Engineer: The target is 2-hydroxymuconate tautomerase, with this sequence: MPFVNVRITRDGVTREQKAQVISEITETLQRVLGKDPHLTHIVIEEVDTDNWGYAGMTATEARSQPKQ

The starting minibinder is: SKKKKEIEEKYIELAYEVFKIFIKLQKEGDFDTDIFVEFEFDDDDDPYTFRFRIFNGGFNIEIDINDEDADEFFEFYFGIDDGRIILRIIRVKS

Here is the predicted structure of the unmutated complex.
């Protein structure tokens, strides 16, 4: 059975958008791989930009960086 | 084999459709969301582990073959170039 882990930064994604992502991934797994939607698990974890690091900076730092 | 090729084509299709879902999310949200997606299948009929990453300014997708009998490994890279979605497949032999 599929287990899908989704991690996104907390940048204003709405409850409705998250529901749509879950619905669309579930439908895609059924259509492409024949996976039963009743057995598909999807977890969406929103991560504060202070807690997401890349290239030595937090996402908060990267997005607030002066353009110098 | 023909069966292996059909399975690979299905996983390529899956990767492309998932990419479109998240690109749409980013564009409709008008924000720079960083995204990491990992698919895990606990069925021996599904020989791939599928990881998908989208970053502000770019993206890549890693698809690992979990079939110990496979003599090939594929890495899939999706990009946006000149407003077009591109797919690059790199075959890696073990």
């Amino acid at each position: 059975m599929p287990f899908v882990n989704v991690r996104i930064t907390r940048d204003g994604v709405t409850r409705e958008q998250k529901a749509q992502v879950i619905s669309e991934i579930t439908e895609t797994l059924q259509r492409v791989l024949g996976k039963d939607p009743h057995l598909t698990h999807i977890v969406i974890e929103e991560v504060d930009t202070d807690n997401w690091g890349y290239a030595g900076m937090t996402a908060t730092e990267a997005r607030s960086q002066p353009k110098q | 084999s023909k069966k292996k090729k059909e399975i690979e084509e299905k996983y390529i299709e899956l990767a492309y459709e998932v990419f479109k879902i998240f690109i749409k999310l980013q564009k409709e949200g008008d924000f720079d969301t960083d995204i990491f997606v990992e698919f895990e299948f606990d069925d021996d009929d599904d020989p791939y582990t599928f990881r998908f990453r989208i970053f502000n300014g770019g993206f890549n997708i890693e698809i690992d073959i979990n079939d110990e009998d496979a003599d090939e490994f594929f890495e899939f890279y999706f990009g946006i170039d000149d407003g077009r979605i591109i797919l690059r497949i790199i075959r890696v032999k073990s």

Analyst: All structures and binding outcomes here are computed predictions, not experimental measurements.

Engineer: What does F36L do, in the binder's first strand?

Analyst: Predicted affinity is essentially unchanged. L36 keeps the backbone hydrogen bond with target R7 but gives up the ring's contact with target W52, and binder D34 no longer rests against target T9. The backbone pairing seems to matter more here than the ring. The starting design remains the incumbent.

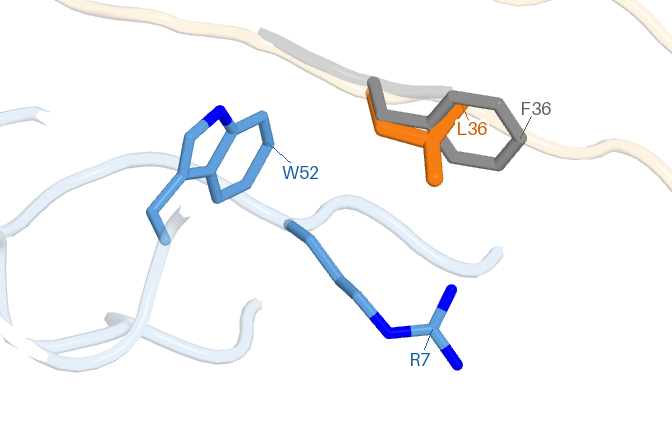
F36L near target R7 and W52, with the old side chain gray, the new one orange and target residues blue. In every panel, a dashed line is a polar contact in that particular model; the text goes by what most predictions agree on, which may be fewer bonds.

Engineer: And E38R, a charge reversal on the same strand?

Analyst: Predicted binding stays about level, so it is not kept. Both residues pair with target N5 through the backbone, which either charge can do. Elsewhere, binder R53 reaches target Y54 while binder L25 leaves target V21.

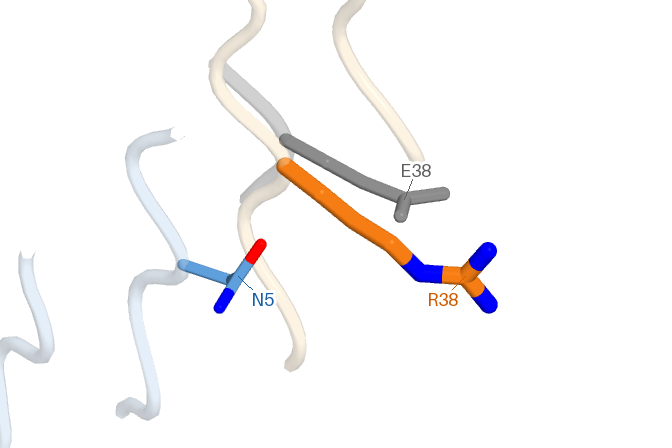
E38R beside target N5.

Engineer: What about E28A, at the end of the first helix?

Analyst: The predicted effect is neutral. Glutamate and alanine both only graze target Q17, so there is little to lose by trimming the side chain. The incumbent stays.

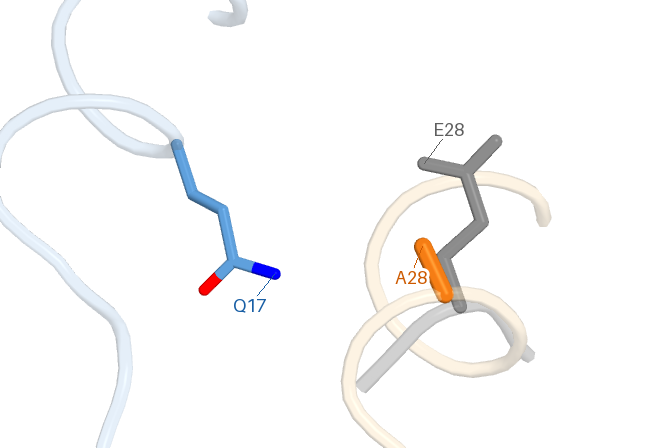
E28A near target Q17.

Engineer: How does E13Q+F31A fare, in that helix and the loop after it?

Analyst: Predicted affinity hardly moves, and neither mutation is kept. Q13 lies against target V32 as the glutamate does. A31 loses the ring's contacts with target D11 and V13, and binder T33 leaves target I8, yet this design tolerates those losses.

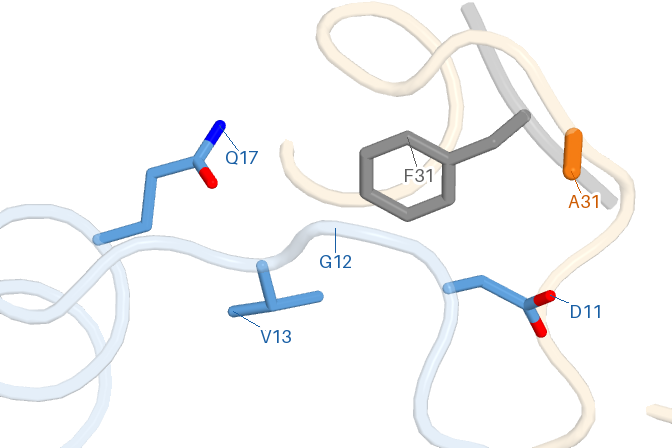
F31A with target D11, G12, V13 and Q17.

Engineer: And D42E, toward the end of the first strand?

Analyst: There is no real change in predicted binding. D42 touches target M1 and hydrogen bonds to its backbone through the side chain, whereas E42 bonds to it backbone to backbone. One link may simply replace the other. The incumbent holds.

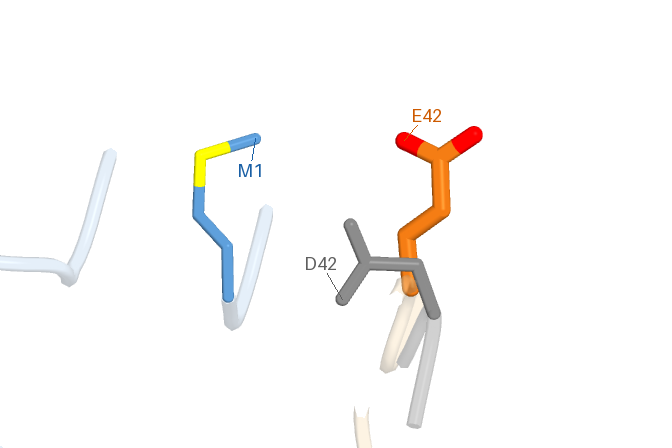
D42E beside target M1.

Engineer: What happens with F39L, in the middle of that strand?

Analyst: Predicted affinity is higher, and this mutant becomes the incumbent. F39 touches target V4 and the helix residues I25 and L29, while L39 sits against V4 and V6, both on the target's strand. The binder's loop also rearranges: T33 moves from target I8 to R63, D34 takes over from D32 in bonding to target R63, and I35 reaches target D11. A smaller side chain that is still hydrophobic plausibly lets the strand seat better.

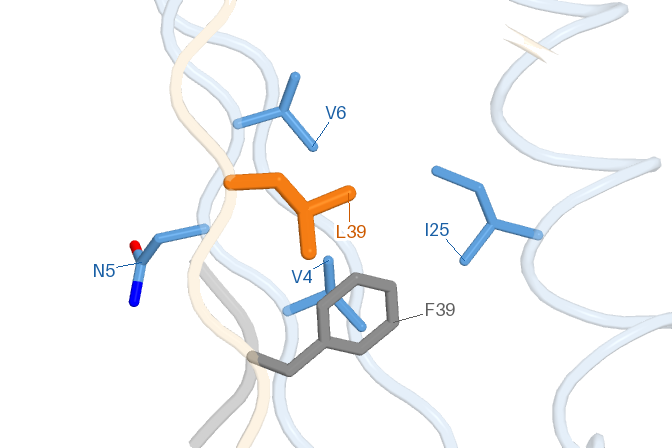
F39L with target V4, N5, V6 and I25, the old binder overlaid on the new pose.

Engineer: With L39 in place, what does D34N do in the loop?

Analyst: Predicted binding is weaker, so it is dropped. N34 retains the backbone hydrogen bond to target R63 and adds side-chain bonding and packing there. However, binder T33 loses target R63, binder F41 loses target K35 and binder D43 loses target M1. Removing a negative charge near an arginine may contribute, but the local contacts alone don't explain the decline.

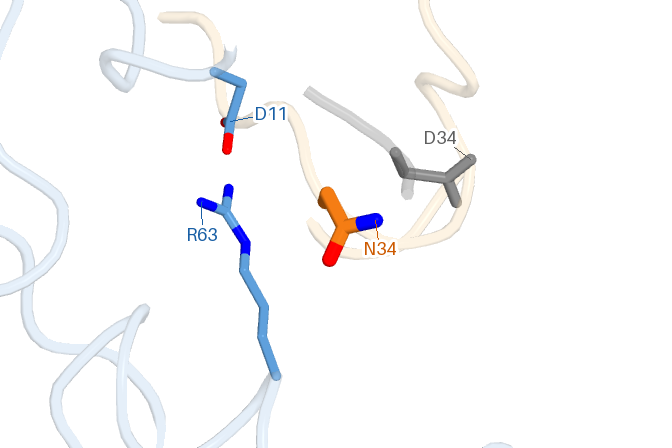
D34N near target D11 and R63.

Engineer: And F22Y, in the first helix?

Analyst: The predicted effect is strongly negative. F22 nestles among target V6, V21 and I25, whereas Y22 has no lasting contact with the target. Binder F31 also loses target D11, and binder F41 loses target K35. This hydrophobic patch probably offers neither room nor a hydrogen bond partner for the added hydroxyl. F22 stays.

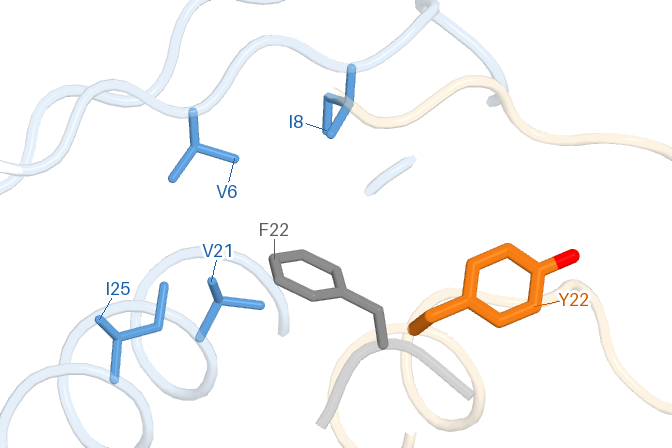
F22Y with target V6, I8, V21 and I25.

Engineer: Back at position 39, what about L39K?

Analyst: Predicted affinity is far lower. The leucine's contacts with target V4 and V6 vanish, the lysine finds no stable partner, and the binder adopts a different pose. Phenylalanine and leucine both engage this surface, so the likely obstacle is burying a charge among nonpolar side chains. L39 is retained.

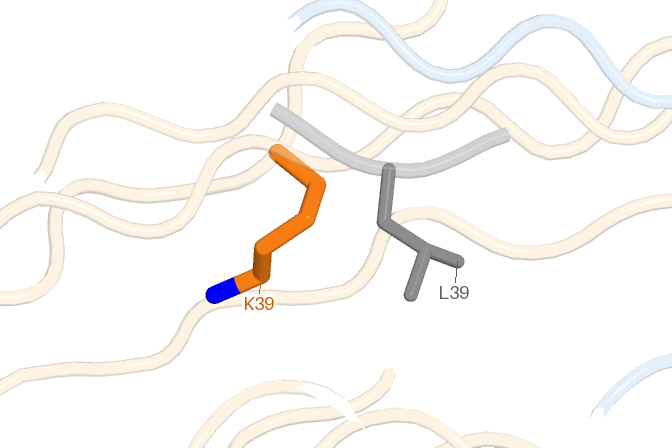
L39K, with the old binder overlaid on the new pose and no target residue near enough to draw.

Engineer: How does V37E+F41Y come out, both on the first strand?

Analyst: Predicted binding is much weaker, and the pair is rejected. In the incumbent, V37 brushes target V6, R7, I8 and W52, and F41 fits among target P2, V4, L29, L33 and K35. Neither replacement holds a contact, and the binder sits differently. Both add polarity to largely hydrophobic surroundings, so either could be responsible.

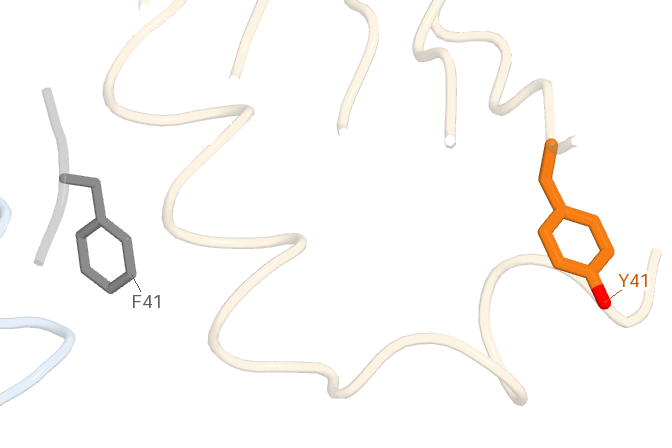
F41Y, with the old binder overlaid on the new pose and no target residue within drawing range.

Engineer: What about L14A+E17R, both in the first helix?

Analyst: The predicted effect is positive, making this the new incumbent. L14 touches target L29, whereas A14 meets target V32 and L33. R17 keeps the contact with target T28 but replaces a salt bridge to target R31 with a close approach of like charges. Meanwhile, binder V18 gains target I25 and T28, and binder F50 gains target L29. Closer packing of the helices may outweigh the less favorable charges, though neither mutation can be credited alone.

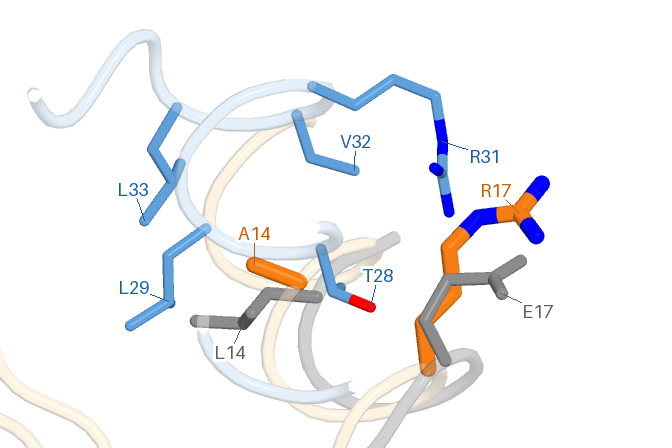
L14A+E17R with target T28, L29, R31, V32 and L33.

Engineer: What does F36L do on this background?

Analyst: Predicted affinity is about the same, so F36 stays. The strand's register differs from the start, and position 36 now pairs with target T9 instead of R7. Leucine preserves that bonding and the packing with target T9 and W52, trading target A59 for Y54, which binder F55 loses. Either hydrophobic side chain appears adequate.

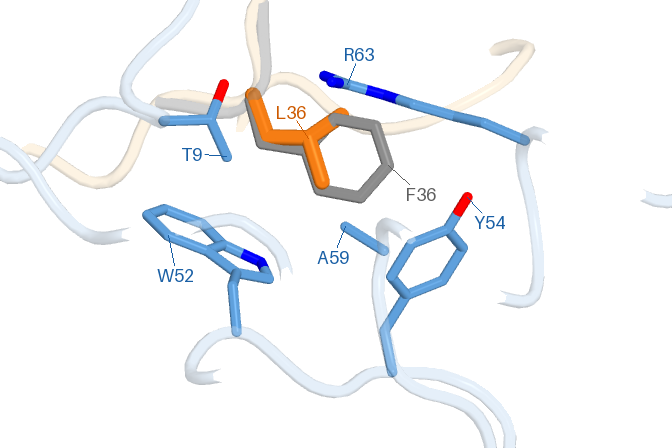
F36L with target T9, W52, Y54, A59 and R63.

Engineer: And its neighbor, V37A?

Analyst: Predicted binding weakens sharply, and the mutant is discarded. V37 rests against target I8, but alanine only skims target R7. Binder I35 loses target D11, binder F36 loses a hydrogen bond to target T9, and binder V18 loses target T28. Valine's branched side chain probably both fills this space and favors the strand shape that its neighbors need.

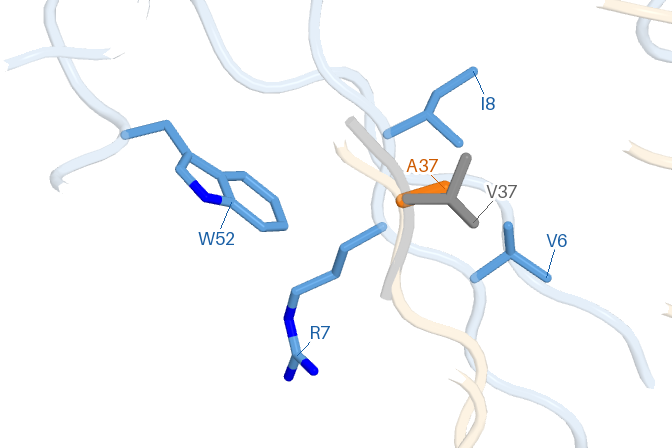
V37A with target V6, R7, I8 and W52.

Engineer: What about G29A, in the loop just after the first helix?

Analyst: Predicted affinity is lower, so glycine stays. G29 makes only glancing contact with target Q17, and A29 makes none that lasts. Binder F31 loses target V13, and binder V18 and D43 lose target T28 and M1, respectively. Glycine can adopt backbone angles that alanine disfavors, so the cost may lie in the shape of the turn.

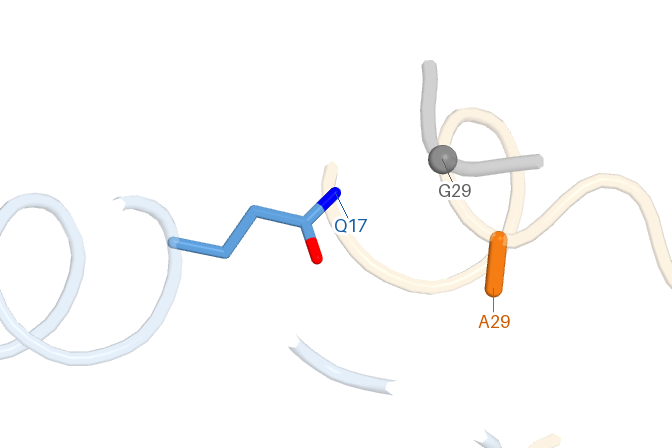
G29A near target Q17.

Engineer: How does R17E+D34L fare, in the helix and the loop?

Analyst: The predicted effect is negative, and the incumbent stands. E17 still touches target T28 and removes the like-charge pairing with target R31, but the original salt bridge does not return. L34 trades its bond to target R63 for backbone pairing with target T9 and packing against T9 and W52. The pose shifts, and binder V18 loses target I25 and T28. That displacement may be the cost, but it can't be assigned to either mutation.

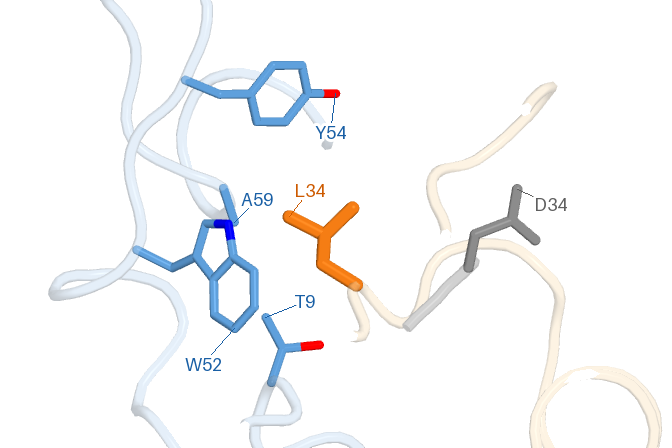
D34L with target T9, W52, Y54 and A59, the old binder overlaid on the new pose.

Engineer: And F31A by itself, in that loop?

Analyst: Predicted binding is weaker, so F31 is retained. Its ring covers target D11, G12 and V13, and alanine holds none of them. The pose shifts, with binder D32 replacing T33 and D34 at target R63. Since the same mutation is tolerated alongside E13Q in the starting design, the ring's value seems to depend on the surrounding sequence and pose.

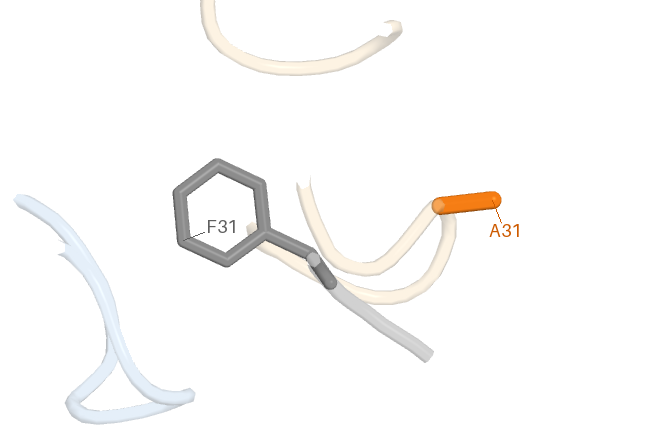
F31A, with the old binder overlaid on the new pose and no target residue close enough to show.

Engineer: What happens with E28S+F41M, in the helix and the strand?

Analyst: Predicted affinity falls steeply, and neither is kept. S28 gains a hydrogen bond to target Q17, where the glutamate has no firm contact. M41 keeps target V4 and L29 but loses the ring's reach to P2, L33 and K35. Given the earlier tolerance of E28A, losing the broad ring is the likelier cause, although this pair doesn't isolate it.

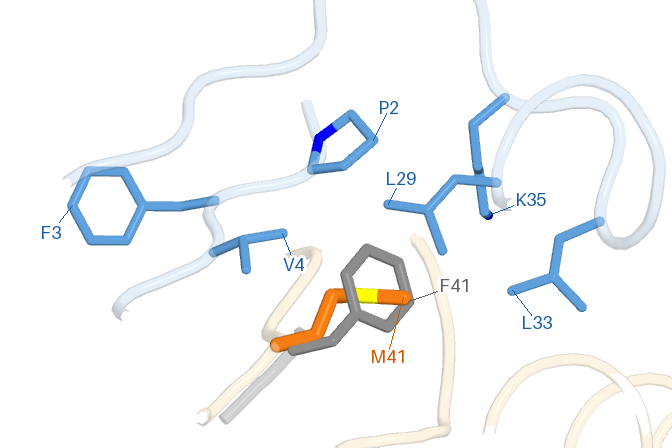
F41M with target P2, F3, V4, L29, L33 and K35.

Engineer: And I7E+I35H, early in the helix and at the start of the strand?

Analyst: The predicted effect is negative, leaving the incumbent in place. Position 7 makes no sustained target contact as either residue. H35 keeps the isoleucine's contacts with target I8 and D11 and adds V13, but binder F31 loses target D11, G12 and V13. Binder D32 gains a salt bridge with target K67. Histidine may crowd out F31, though I7E could also disturb the binder's own fold.

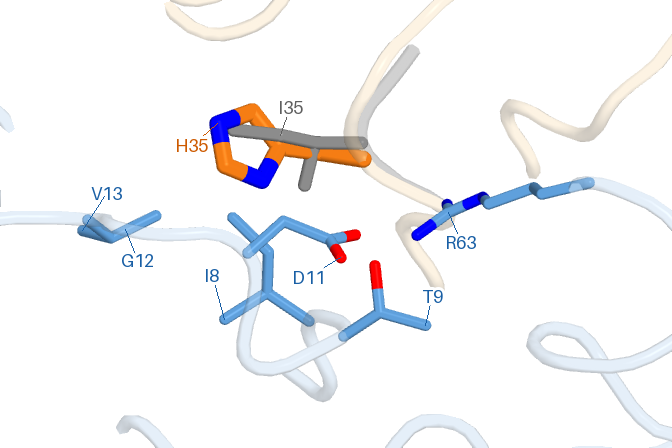
I35H with target I8, T9, D11, G12, V13 and R63.

Engineer: What about F22I+I35H, again in the helix and the strand?

Analyst: Predicted binding is weaker, and the pair is set aside. I22 only just reaches target V6, V21 and I25, which the phenylalanine contacts firmly. H35 hydrogen bonds to target D11 but loses I8, and binder F31 loses target D11 and G12. Both mutants containing H35 disturb F31, which hints at competition for space, but an underfilled patch at position 22 could also contribute.

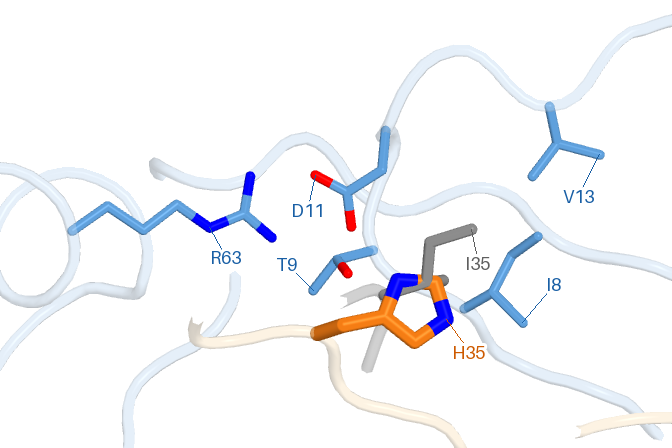
I35H with target I8, T9, D11, V13 and R63.

Engineer: Which design is best overall?

Analyst: The incumbent carrying L14A+E17R+F39L, whose predicted affinity is far higher than the starting design's and whose interface is modelled with confidence. Its sequence is: SKKKKEIEEKYIEAAYRVFKIFIKLQKEGDFDTDIFVELEFDDDDDPYTFRFRIFNGGFNIEIDINDEDADEFFEFYFGIDDGRIILRIIRVKS

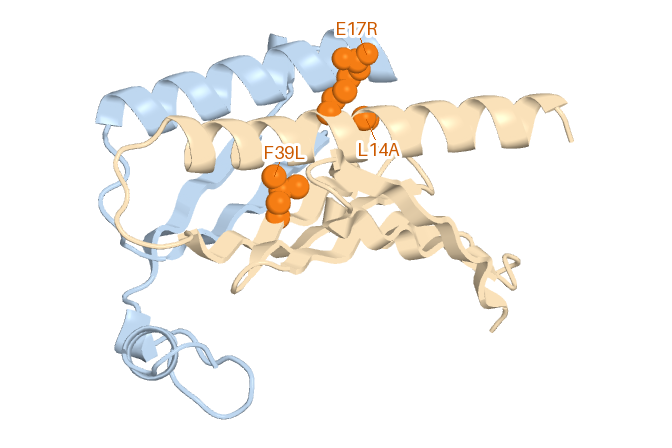
The final complex, with the target pale blue, the binder pale orange and side chains that differ from the start as orange spheres.

Engineer: So what does this target want from a binder?

Analyst: The predictions favor a strand that pairs with the target's first strand, through binder positions 36, 38, 40 and 42 opposite target T9, R7, N5 and F3. The tested substitutions at 36, 38 and 42 are tolerated, probably because the backbone does much of the work.

Hydrophobic side chains of the right size appear to carry the interface. The favored binder residues are valine at 37 against target I8, leucine at 39 against target V4 and V6, phenylalanine at 22 among target V6, V21 and I25, and probably phenylalanine at 41 among target P2, V4, L29, L33 and K35. Along the binder's helix, A14 and R17 are favored as a pair, with V18 against target I25 and T28. In and beside the binder's loop, the predictions favor G29, F31, D34 and, less certainly, I35.

They argue against putting charges or hydroxyls into the hydrophobic patches, shrinking V37, or replacing the loop's glycine. They also caution against judging a mutation by one polar contact: several mutants gain a hydrogen bond yet have weaker predicted binding, while the best design gives up the salt bridge to target R31.